Interviewer: One serine, in a loop between two helices of the target, is touched by both chains of our starting antibody Fv. It belongs to an HTH luxR-type domain-containing protein from Roseobacteraceae.

The target sequence: MSGLGHRESQIARDYASGESYQQIADRLCLAPSTVRTHLAAIYRKLGVSSKLDLRDRLGAGALHGGSLRDRN

The starting Fv: VH: EVQLQQSGAELVRAGSSVKMSCKASGYTFTKQPMNWVKQRPGQGLEWIGYIFPGNGRTKYNEKFKGKTTLTVDKSSSTAYMQLRSLTSEDSAVYFCARRRMDGDIIAMDYWGQGTTLTVSS VL: DIQMTQTTSSLSASLGDRVTISCRASQDIEDFLNWYQQKPDGTVKLLIYYADDLYSGVPSRFSGSGSGTDYSLTISNLEQEDIATYFCQQGFSTPFTFGGGTKLEIK

The predicted pose of the binder on its target:
Amino acid sequence: MSGLGHRESQIARDYASGESYQQIADRLCLAPSTVRTHLAAIYRKLGVSSKLDLRDRLGAGALHGGSLRDRN
Amino acid sequence: EVQLQQSGAELVRAGSSVKMSCKASGYTFTKQPMNWVKQRPGQGLEWIGYIFPGNGRTKYNEKFKGKTTLTVDKSSSTAYMQLRSLTSEDSAVYFCARRRMDGDIIAMDYWGQGTTLTVSS
Amino acid sequence: DIQMTQTTSSLSASLGDRVTISCRASQDIEDFLNWYQQKPDGTVKLLIYYADDLYSGVPSRFSGSGSGTDYSLTISNLEQEDIATYFCQQGFSTPFTFGGGTKLEIK
Repeated sequence: MSGLGHRESQIARDYASGESYQQIADRLCLAPSTVRTHLAAIYRKLGVSSKLDLRDRLGAGALHGGSLRDRN
Repeated sequence: EVQLQQSGAELVRAGSSVKMSCKASGYTFTKQPMNWVKQRPGQGLEWIGYIFPGNGRTKYNEKFKGKTTLTVDKSSSTAYMQLRSLTSEDSAVYFCARRRMDGDIIAMDYWGQGTTLTVSS
Repeated sequence: DIQMTQTTSSLSASLGDRVTISCRASQDIEDFLNWYQQKPDGTVKLLIYYADDLYSGVPSRFSGSGSGTDYSLTISNLEQEDIATYFCQQGFSTPFTFGGGTKLEIK
């Protein structure tokens, strides 16, 4: 994903797929506020402002870009 | 200090259009979306939409699609909202509000003073 | 669309009281619940974000709580300046939606 770091890309995909920020925090052993900080940065970098908007943004990219986050 | 200064009150005829402004200062205008909110007495607050000034990307409440156009002028750090085909239902106070997306905050943390629109028949 | 409901439209309380304002969402909003204060002059300010985080510069007598669909704002030790209308708002999904507001009067 353009402009997202590795952790941000993982969080963006997981959040867009339906996980709550709390579920992501628990699974990654992060504070919930840390996940929210990542979500704010993801939103800014992608120009989106909601979970649905993020899902649409990533779905469009996935359709055209194939495996967005499969490398490394 | 963040400030959002909105244009003055408008009295316009039904059927016409109006364009109101929201001048931002005290932050990087292109990094946070600008939101617009309608307030009619007795109906509370309605979100109209947002614009991301960095790339012009917009999202509209479906209720206001066709009624509204959101734009920005990056060089003057000013957001605009145009309302078309005005009716009495459009008489309201309209706010601009920055939706901060920084640190762990995702919220409308600064609001303009509001622009009162009165639509006359 | 996610409906936000504040069942109490008007509330009257005395100085020094503790008041609680409720807000219910029509579906789980994952703590993306903000509280705003609108003063009688129309000025709007953010109080609480993410259900329970106090915005910078807001007095500590304001606090938020709740999760899922049920949220509340508590004002302890009520002061004259707290005369306002209080709105909840979900920021989870567009269209972002507000509760109908709760007008607080001091008597």

Designer: That is Ser49. Numbering runs sequentially along each chain; binder residues carry VH or VL, and all others are the target's. Every structure and binding effect here comes from prediction, not laboratory measurement.

Interviewer: Take VH Met101→Gln/VL Phe32→Leu.

Designer: The CDR-H3 methionine lies against Tyr43, Arg44 and Ser49, while the CDR-L1 phenylalanine grazes Tyr15. Predicted binding is greatly improved, making this the incumbent. The glutamine hydrogen-bonds to Ser49 and the Val48 backbone; the leucine has no steady contact. An amide plausibly suits this polar loop, though neither substitution is tested alone.

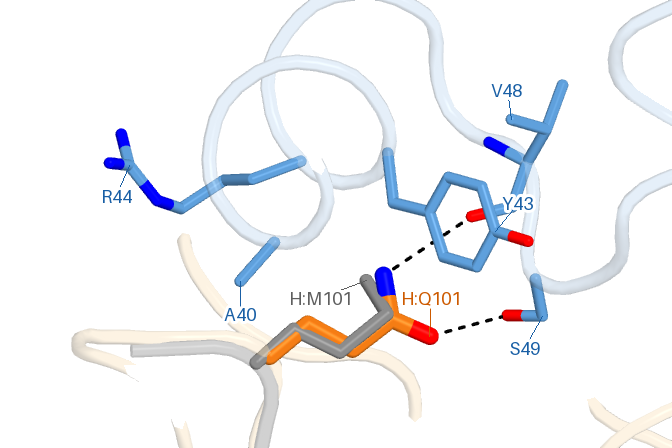
VH Met101→Gln among Tyr43, Arg44, Val48 and Ser49, with the old side chain gray, the new orange and target residues blue. Only one of the repeated predictions is pictured each time, with dashes for its possible hydrogen bonds; only those that persist from model to model count as bonds in the text.

Interviewer: What about VH Phe52→Trp/VH Arg99→Gly/VL Phe96→Leu?

Designer: The CDR-H2 phenylalanine covers Gly47 and Val48, the CDR-H3 arginine hydrogen-bonds to Ser49, and the CDR-L3 phenylalanine rests on Ser49. The mutant underperforms badly in silico, with no reliable placement on the target. Glycine has no side chain to replace those hydrogen bonds, and tryptophan may crowd the loop.

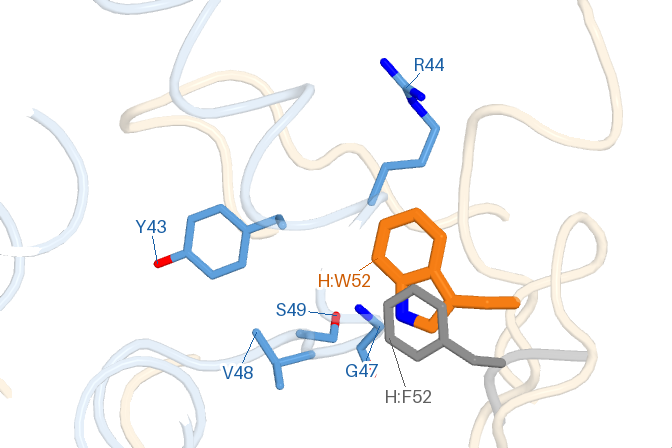
VH Phe52→Trp beside Gly47, Val48 and Ser49.

Interviewer: And VH Gln32→Gly/VH Asp102→Ser?

Designer: Both brush Arg44, from CDR-H1 and CDR-H3 respectively, and the aspartate also skims Ala40. Predicted binding is essentially unchanged, so the incumbent stays. The serine still skims Ala40, and VH Lys59 gains a salt bridge to Asp53. Neither old side chain seems to contribute much here.

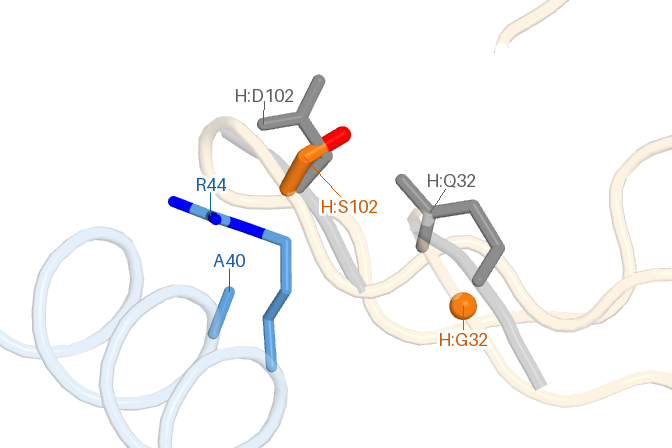
VH Gln32→Gly/VH Asp102→Ser with Ala40 and Arg44.

Interviewer: How does VH Gly103→Val/VL Asp31→Thr/VL Phe96→Thr fare?

Designer: The CDR-H3 glycine sits lightly by Arg36, Thr37 and Ala40, the CDR-L1 aspartate hydrogen-bonds to Tyr21 and Gln22, and the phenylalanine meets Ser49. It comes out far behind in the prediction. The Fv binds in a different pose, where the valine's backbone bonds to Arg36 and neither threonine holds a contact. Branched valine may fit poorly beside that helix.

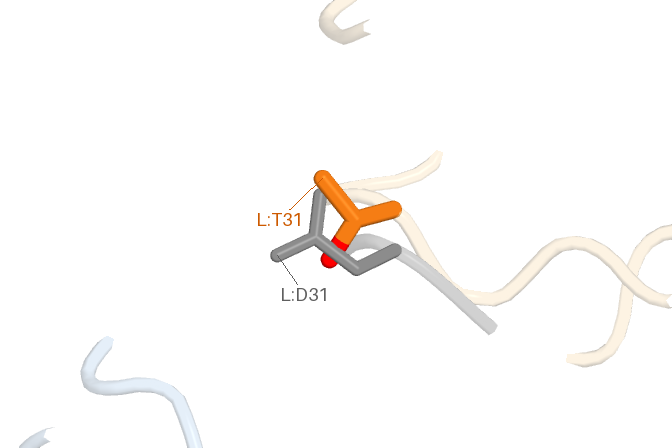
VL Asp31→Thr, with the earlier binder superimposed on the mutant's pose and no target residue near enough to draw.

Interviewer: Consider VH Arg99→Lys/VL Gly91→Thr/VL Phe96→Leu.

Designer: All are near Ser49: the arginine bonds to it, the CDR-L3 glycine grazes it and the phenylalanine leans on it. The predicted effect is positive, and this becomes the incumbent. Lysine preserves the hydrogen bonds, threonine brushes Ser49 through Lys51, and leucine skims Ser50. VH Lys59 pairs with Asp53, and VL Leu32 replaces VL Asp31 against Tyr21. Redistributing bulk may seat the loop better, but the credit is shared.

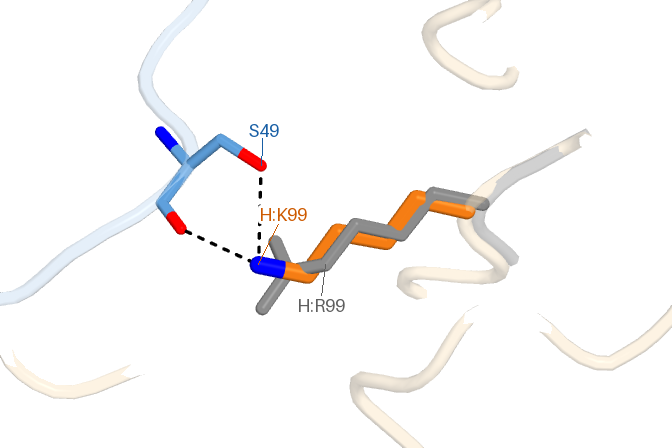
VH Arg99→Lys beside Ser49.

Interviewer: What happens with VH Gln32→Ser/VH Phe52→Ser?

Designer: The glutamine grazes Arg44, and the phenylalanine covers Gly47 and Val48. Predicted binding is sharply reduced. VH Ser52 bonds to the Gly47 backbone, but the salt bridges from VH Lys59 to Asp53 and from VH Asp102 to Arg44 disappear. Since VH position 32 tolerates glycine, losing the ring is the likelier cause.

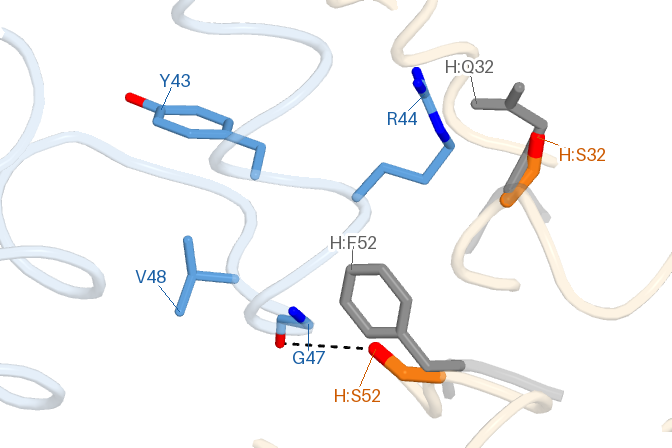
VH Gln32→Ser/VH Phe52→Ser with Arg44, Gly47 and Val48.

Interviewer: Now VL Leu32→Thr/VL Thr94→Ile/VL Leu96→Tyr.

Designer: The first leucine rests on Tyr21; the other two residues, in CDR-L3, lightly touch Ser50. This is computed to be strongly unfavorable. The tyrosine hydrogen-bonds to Ser49, but VL Thr32 has no steady contact and VL Phe92 loses its backbone bond to Leu52. Those losses may outweigh the gain.

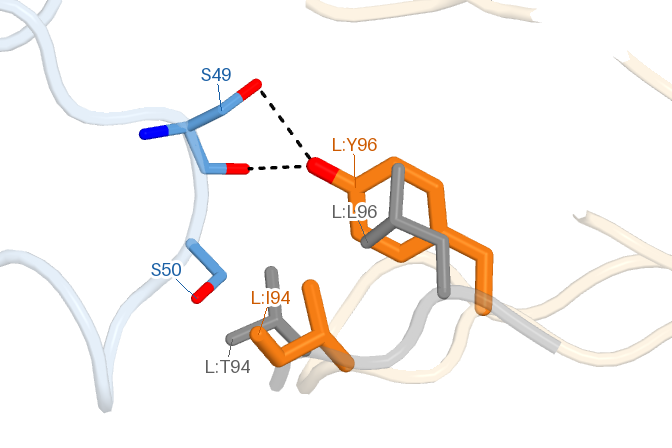
VL Thr94→Ile/VL Leu96→Tyr near Ser49 and Ser50.

Interviewer: Where does VH Asp102→Tyr/VH Ile106→Glu/VL Asp31→Tyr land?

Designer: The VH aspartate pairs with Arg44, the CDR-H3 isoleucine lies on Ala40 and Tyr43, and the VL aspartate bonds to Gln22. The mutant comes out behind in the prediction. VL Tyr31 settles against Tyr21 and Gln22, but the salt bridge goes and the glutamate keeps only Tyr43. A charge probably suits that nonpolar patch poorly.

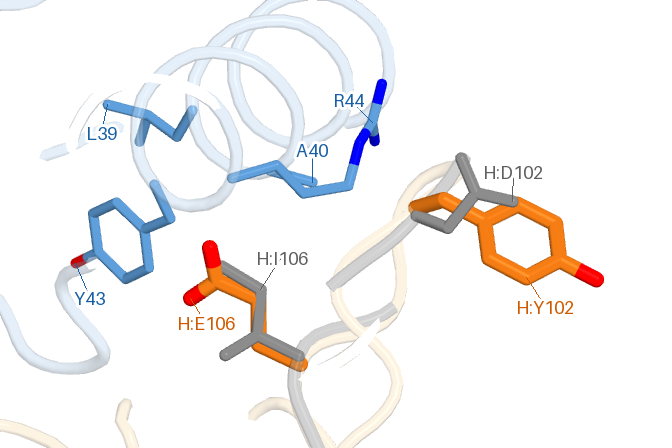
VH Asp102→Tyr/VH Ile106→Glu with Ala40, Tyr43 and Arg44.

Interviewer: What of VL Tyr50→Arg alone?

Designer: This CDR-L2 ring lies against both Tyr21 and Arg36. The predicted effect is strongly negative, and no dependable pose emerges. The substitution removes a flat aromatic surface and puts positive charge by Arg36; either could explain it.

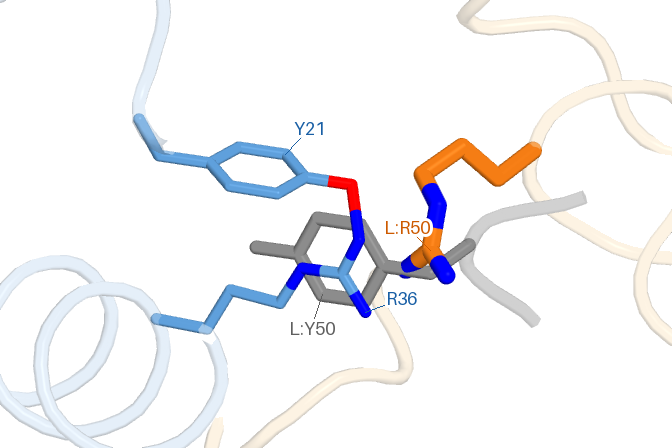
VL Tyr50→Arg with Tyr21 and Arg36.

Interviewer: And VH Lys31→Glu?

Designer: The CDR-H1 lysine only grazes Arg44. Predicted binding stays about level, and the incumbent stands. Glutamate grazes it too, apparently too peripheral for the charge reversal to matter.

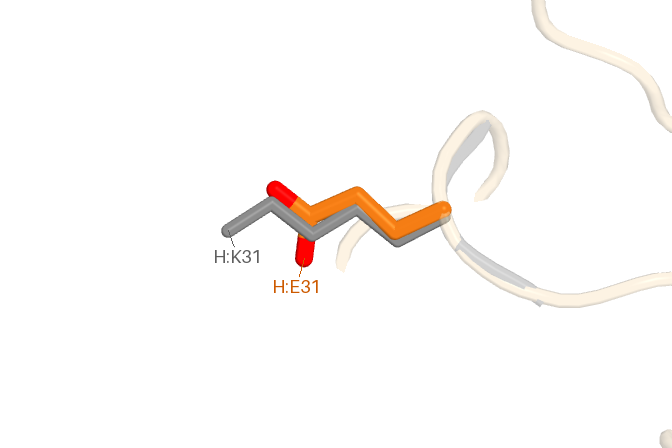
VH Lys31→Glu, with no target residue close enough to draw.

Interviewer: Try VH Arg57→Ile/VH Gly103→Lys/VL Tyr50→Leu.

Designer: The CDR-H2 arginine bonds to the Gly47 backbone, despite sitting near the target's own Arg57. The glycine skims the Arg36 helix, and the tyrosine spans Tyr21 and Arg36. The mutant underperforms by a wide margin in silico. Isoleucine touches Gly47 without bonding, leucine misses Tyr21, and CDR-H3 loses its bonds to Arg44. Lysine beside an arginine-bearing helix could add to the damage.

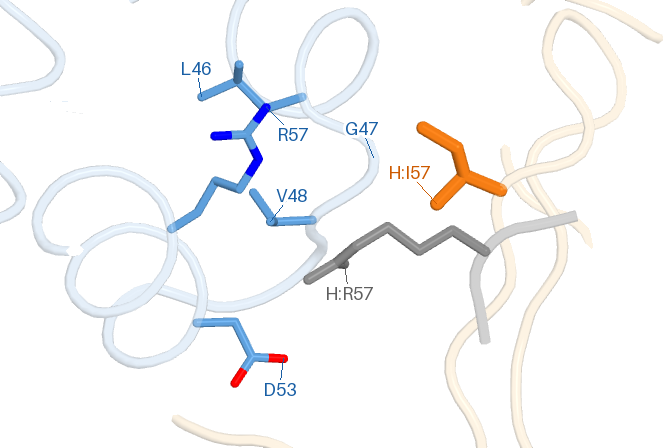
VH Arg57→Ile with Gly47, Val48 and the target's Arg57.

Interviewer: How about VH Gly103→Ile/VL Asp53→Glu?

Designer: The glycine borders that same helix, and the CDR-L2 aspartate forms a salt bridge with Arg36. Predicted binding falls steeply. Glutamate keeps the bridge and the isoleucine's backbone bonds to Thr37, but VH Asp102 loses Arg44. I suspect that replacing glycine distorts CDR-H3.

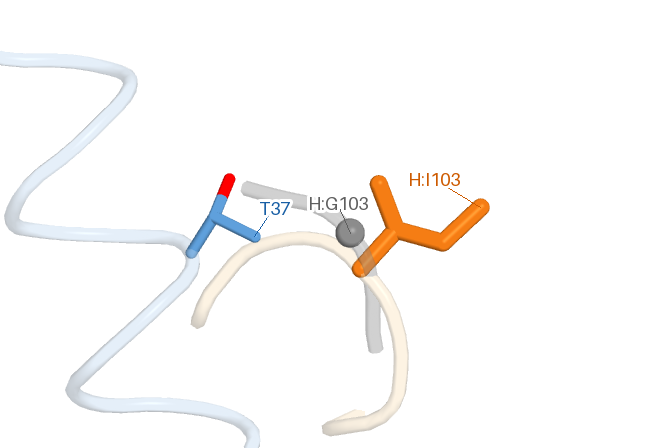
VH Gly103→Ile beside Thr37.

Interviewer: What does VH Arg57→Gln/VH Asp104→Tyr do?

Designer: The arginine holds Gly47, and the CDR-H3 aspartate lies against Arg36. It is computed to be highly unfavorable, leaving the binding pose uncertain. Glutamine may be too short to reach Gly47, or tyrosine too bulky by Arg36; the two cannot be separated.

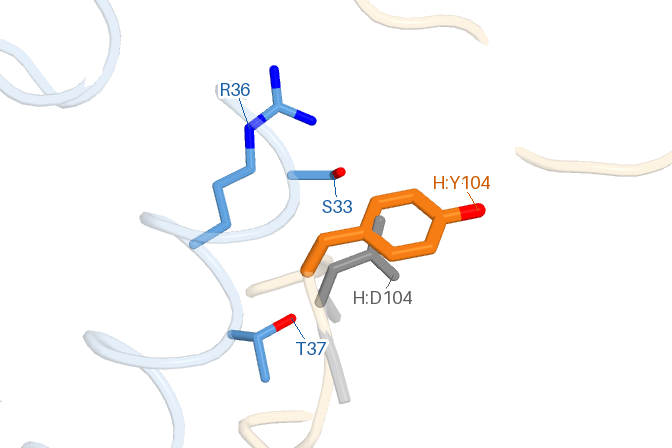
VH Asp104→Tyr near Ser33, Arg36 and Thr37.

Interviewer: Take VH Pro33→His.

Designer: This CDR-H1 proline just brushes Ser49. The mutant comes out well behind in the prediction. Histidine bonds to the Gly47 and Val48 backbones, yet VH Phe52 slips off Val48, VH Gln101 no longer nestles against Ser49, and VL Leu32 leaves Tyr21. The newcomer seems to gain its contacts by displacing others.

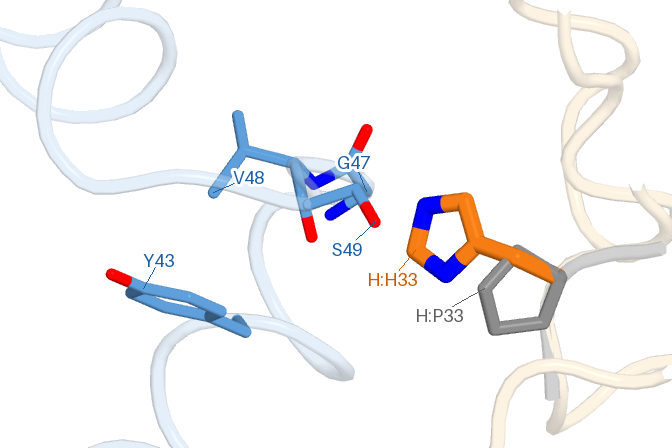
VH Pro33→His with Gly47, Val48 and Ser49.

Interviewer: And VH Gly103→Asp/VL Asp31→Asn/VL Ser93→Arg?

Designer: The glycine skims its helix, the aspartate bonds to Gln22, and the CDR-L3 serine rests on Leu52. Predicted binding is greatly reduced. Asparagine loses that bond, arginine still meets Leu52, and the new aspartate makes only faint contact. These modest shifts hardly explain the drop, though glycine's backbone freedom may matter.

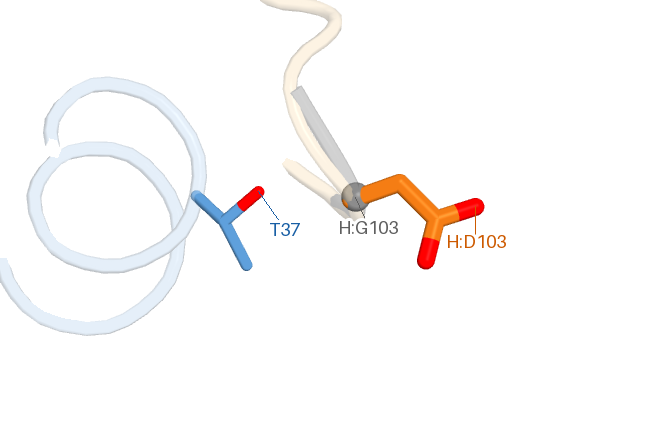
VH Gly103→Asp beside Thr37.

Interviewer: Consider VH Arg57→Glu/VH Ile106→Tyr/VL Tyr50→Leu.

Designer: These residues engage Gly47, the Ala40 and Tyr43 patch, and Tyr21 with Arg36, respectively. The predicted effect is heavily negative, with no trustworthy placement. Glutamate cannot donate a hydrogen bond to a backbone carbonyl, and disturbing such separate anchors together probably compounds the loss.

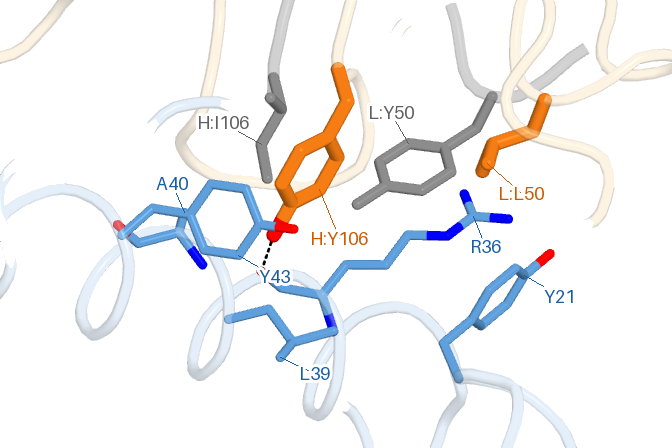
VH Ile106→Tyr/VL Tyr50→Leu with Tyr21, Arg36, Ala40 and Tyr43.

Interviewer: What about VH Asp104→Gln/VL Phe92→Trp?

Designer: The aspartate lies against Arg36; the CDR-L3 phenylalanine rests on Lys51 and bonds backbone to backbone with Lys51 and Leu52. Predicted binding is about the same, so neither is kept. Glutamine hydrogen-bonds to Arg36, and tryptophan reproduces the old contacts, presumably because backbone pairing tolerates either ring.

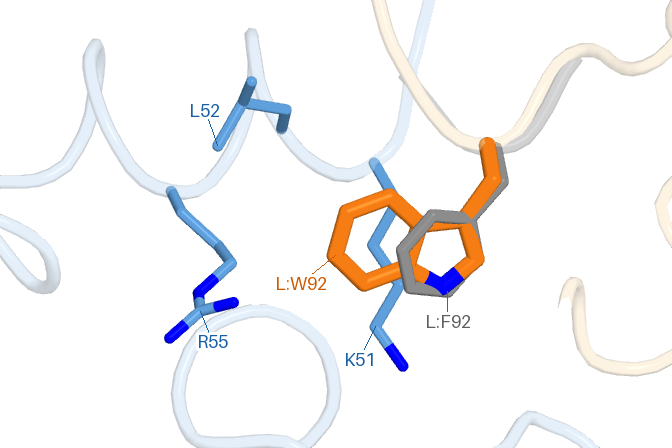
VL Phe92→Trp with Lys51, Leu52 and Arg55.

Interviewer: And VL Ser93→Gly?

Designer: The serine rests on Leu52. The mutant outperforms the incumbent in silico and replaces it. Glycine only brushes Ser50 and Leu52, while neighboring VL Phe92 now lies against Leu52. Removing the side chain may let that ring settle closer.

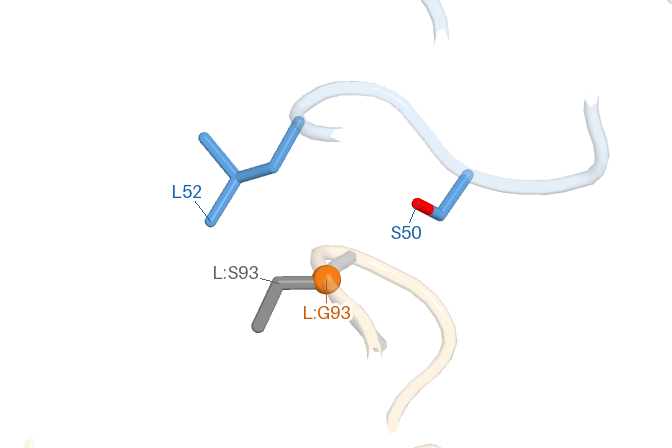
VL Ser93→Gly with Ser50 and Leu52.

Interviewer: Which design is best overall?

Designer: That one, far ahead of the start in predicted binding and with a confidently modelled interface. It carries VH Arg99→Lys/VH Met101→Gln and VL Phe32→Leu/VL Gly91→Thr/VL Ser93→Gly/VL Phe96→Leu.

Its sequence: VH: EVQLQQSGAELVRAGSSVKMSCKASGYTFTKQPMNWVKQRPGQGLEWIGYIFPGNGRTKYNEKFKGKTTLTVDKSSSTAYMQLRSLTSEDSAVYFCARKRQDGDIIAMDYWGQGTTLTVSS VL: DIQMTQTTSSLSASLGDRVTISCRASQDIEDLLNWYQQKPDGTVKLLIYYADDLYSGVPSRFSGSGSGTDYSLTISNLEQEDIATYFCQQTFGTPLTFGGGTKLEIK

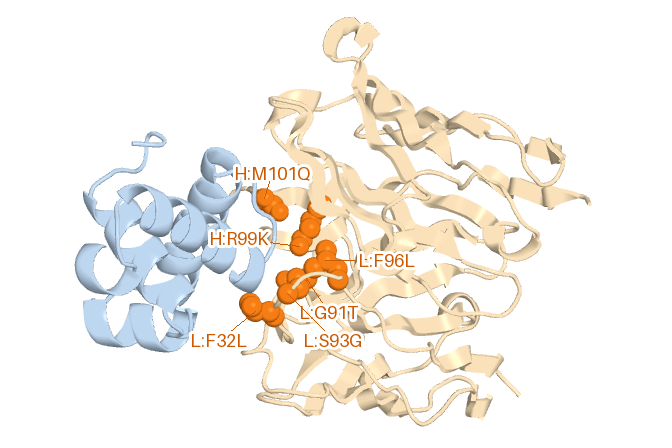
The whole final complex, with the target pale blue, the binder pale orange and side chains that differ from the start as orange spheres.

Interviewer: So what does this target want from a binder?

Designer: The predictions favor hydrogen-bond donors along the Gly47 to Ser49 loop, namely VH Arg57, VH Lys99 and VH Gln101, with the rings of VH Tyr50 and VH Phe52 alongside. Nonpolar VH Ile106 suits Ala40 and Tyr43, and aromatic VL Tyr50 spans Tyr21 and Arg36. Lys51 and Leu52 take a ring at VL 92, helped by glycine at VL 93. Around these, acidic side chains meet Arg36, Arg44 and Lys51, while VH Lys59 meets Asp53 and Asp56.

They disfavor histidine at VH 33 and arginine at VL 50. Every mutant replacing VH Gly103, VH Arg57 or VH Phe52 also falls far behind, though always with other substitutions present. Above all, they argue against gaining a new hydrogen bond at the cost of established packing.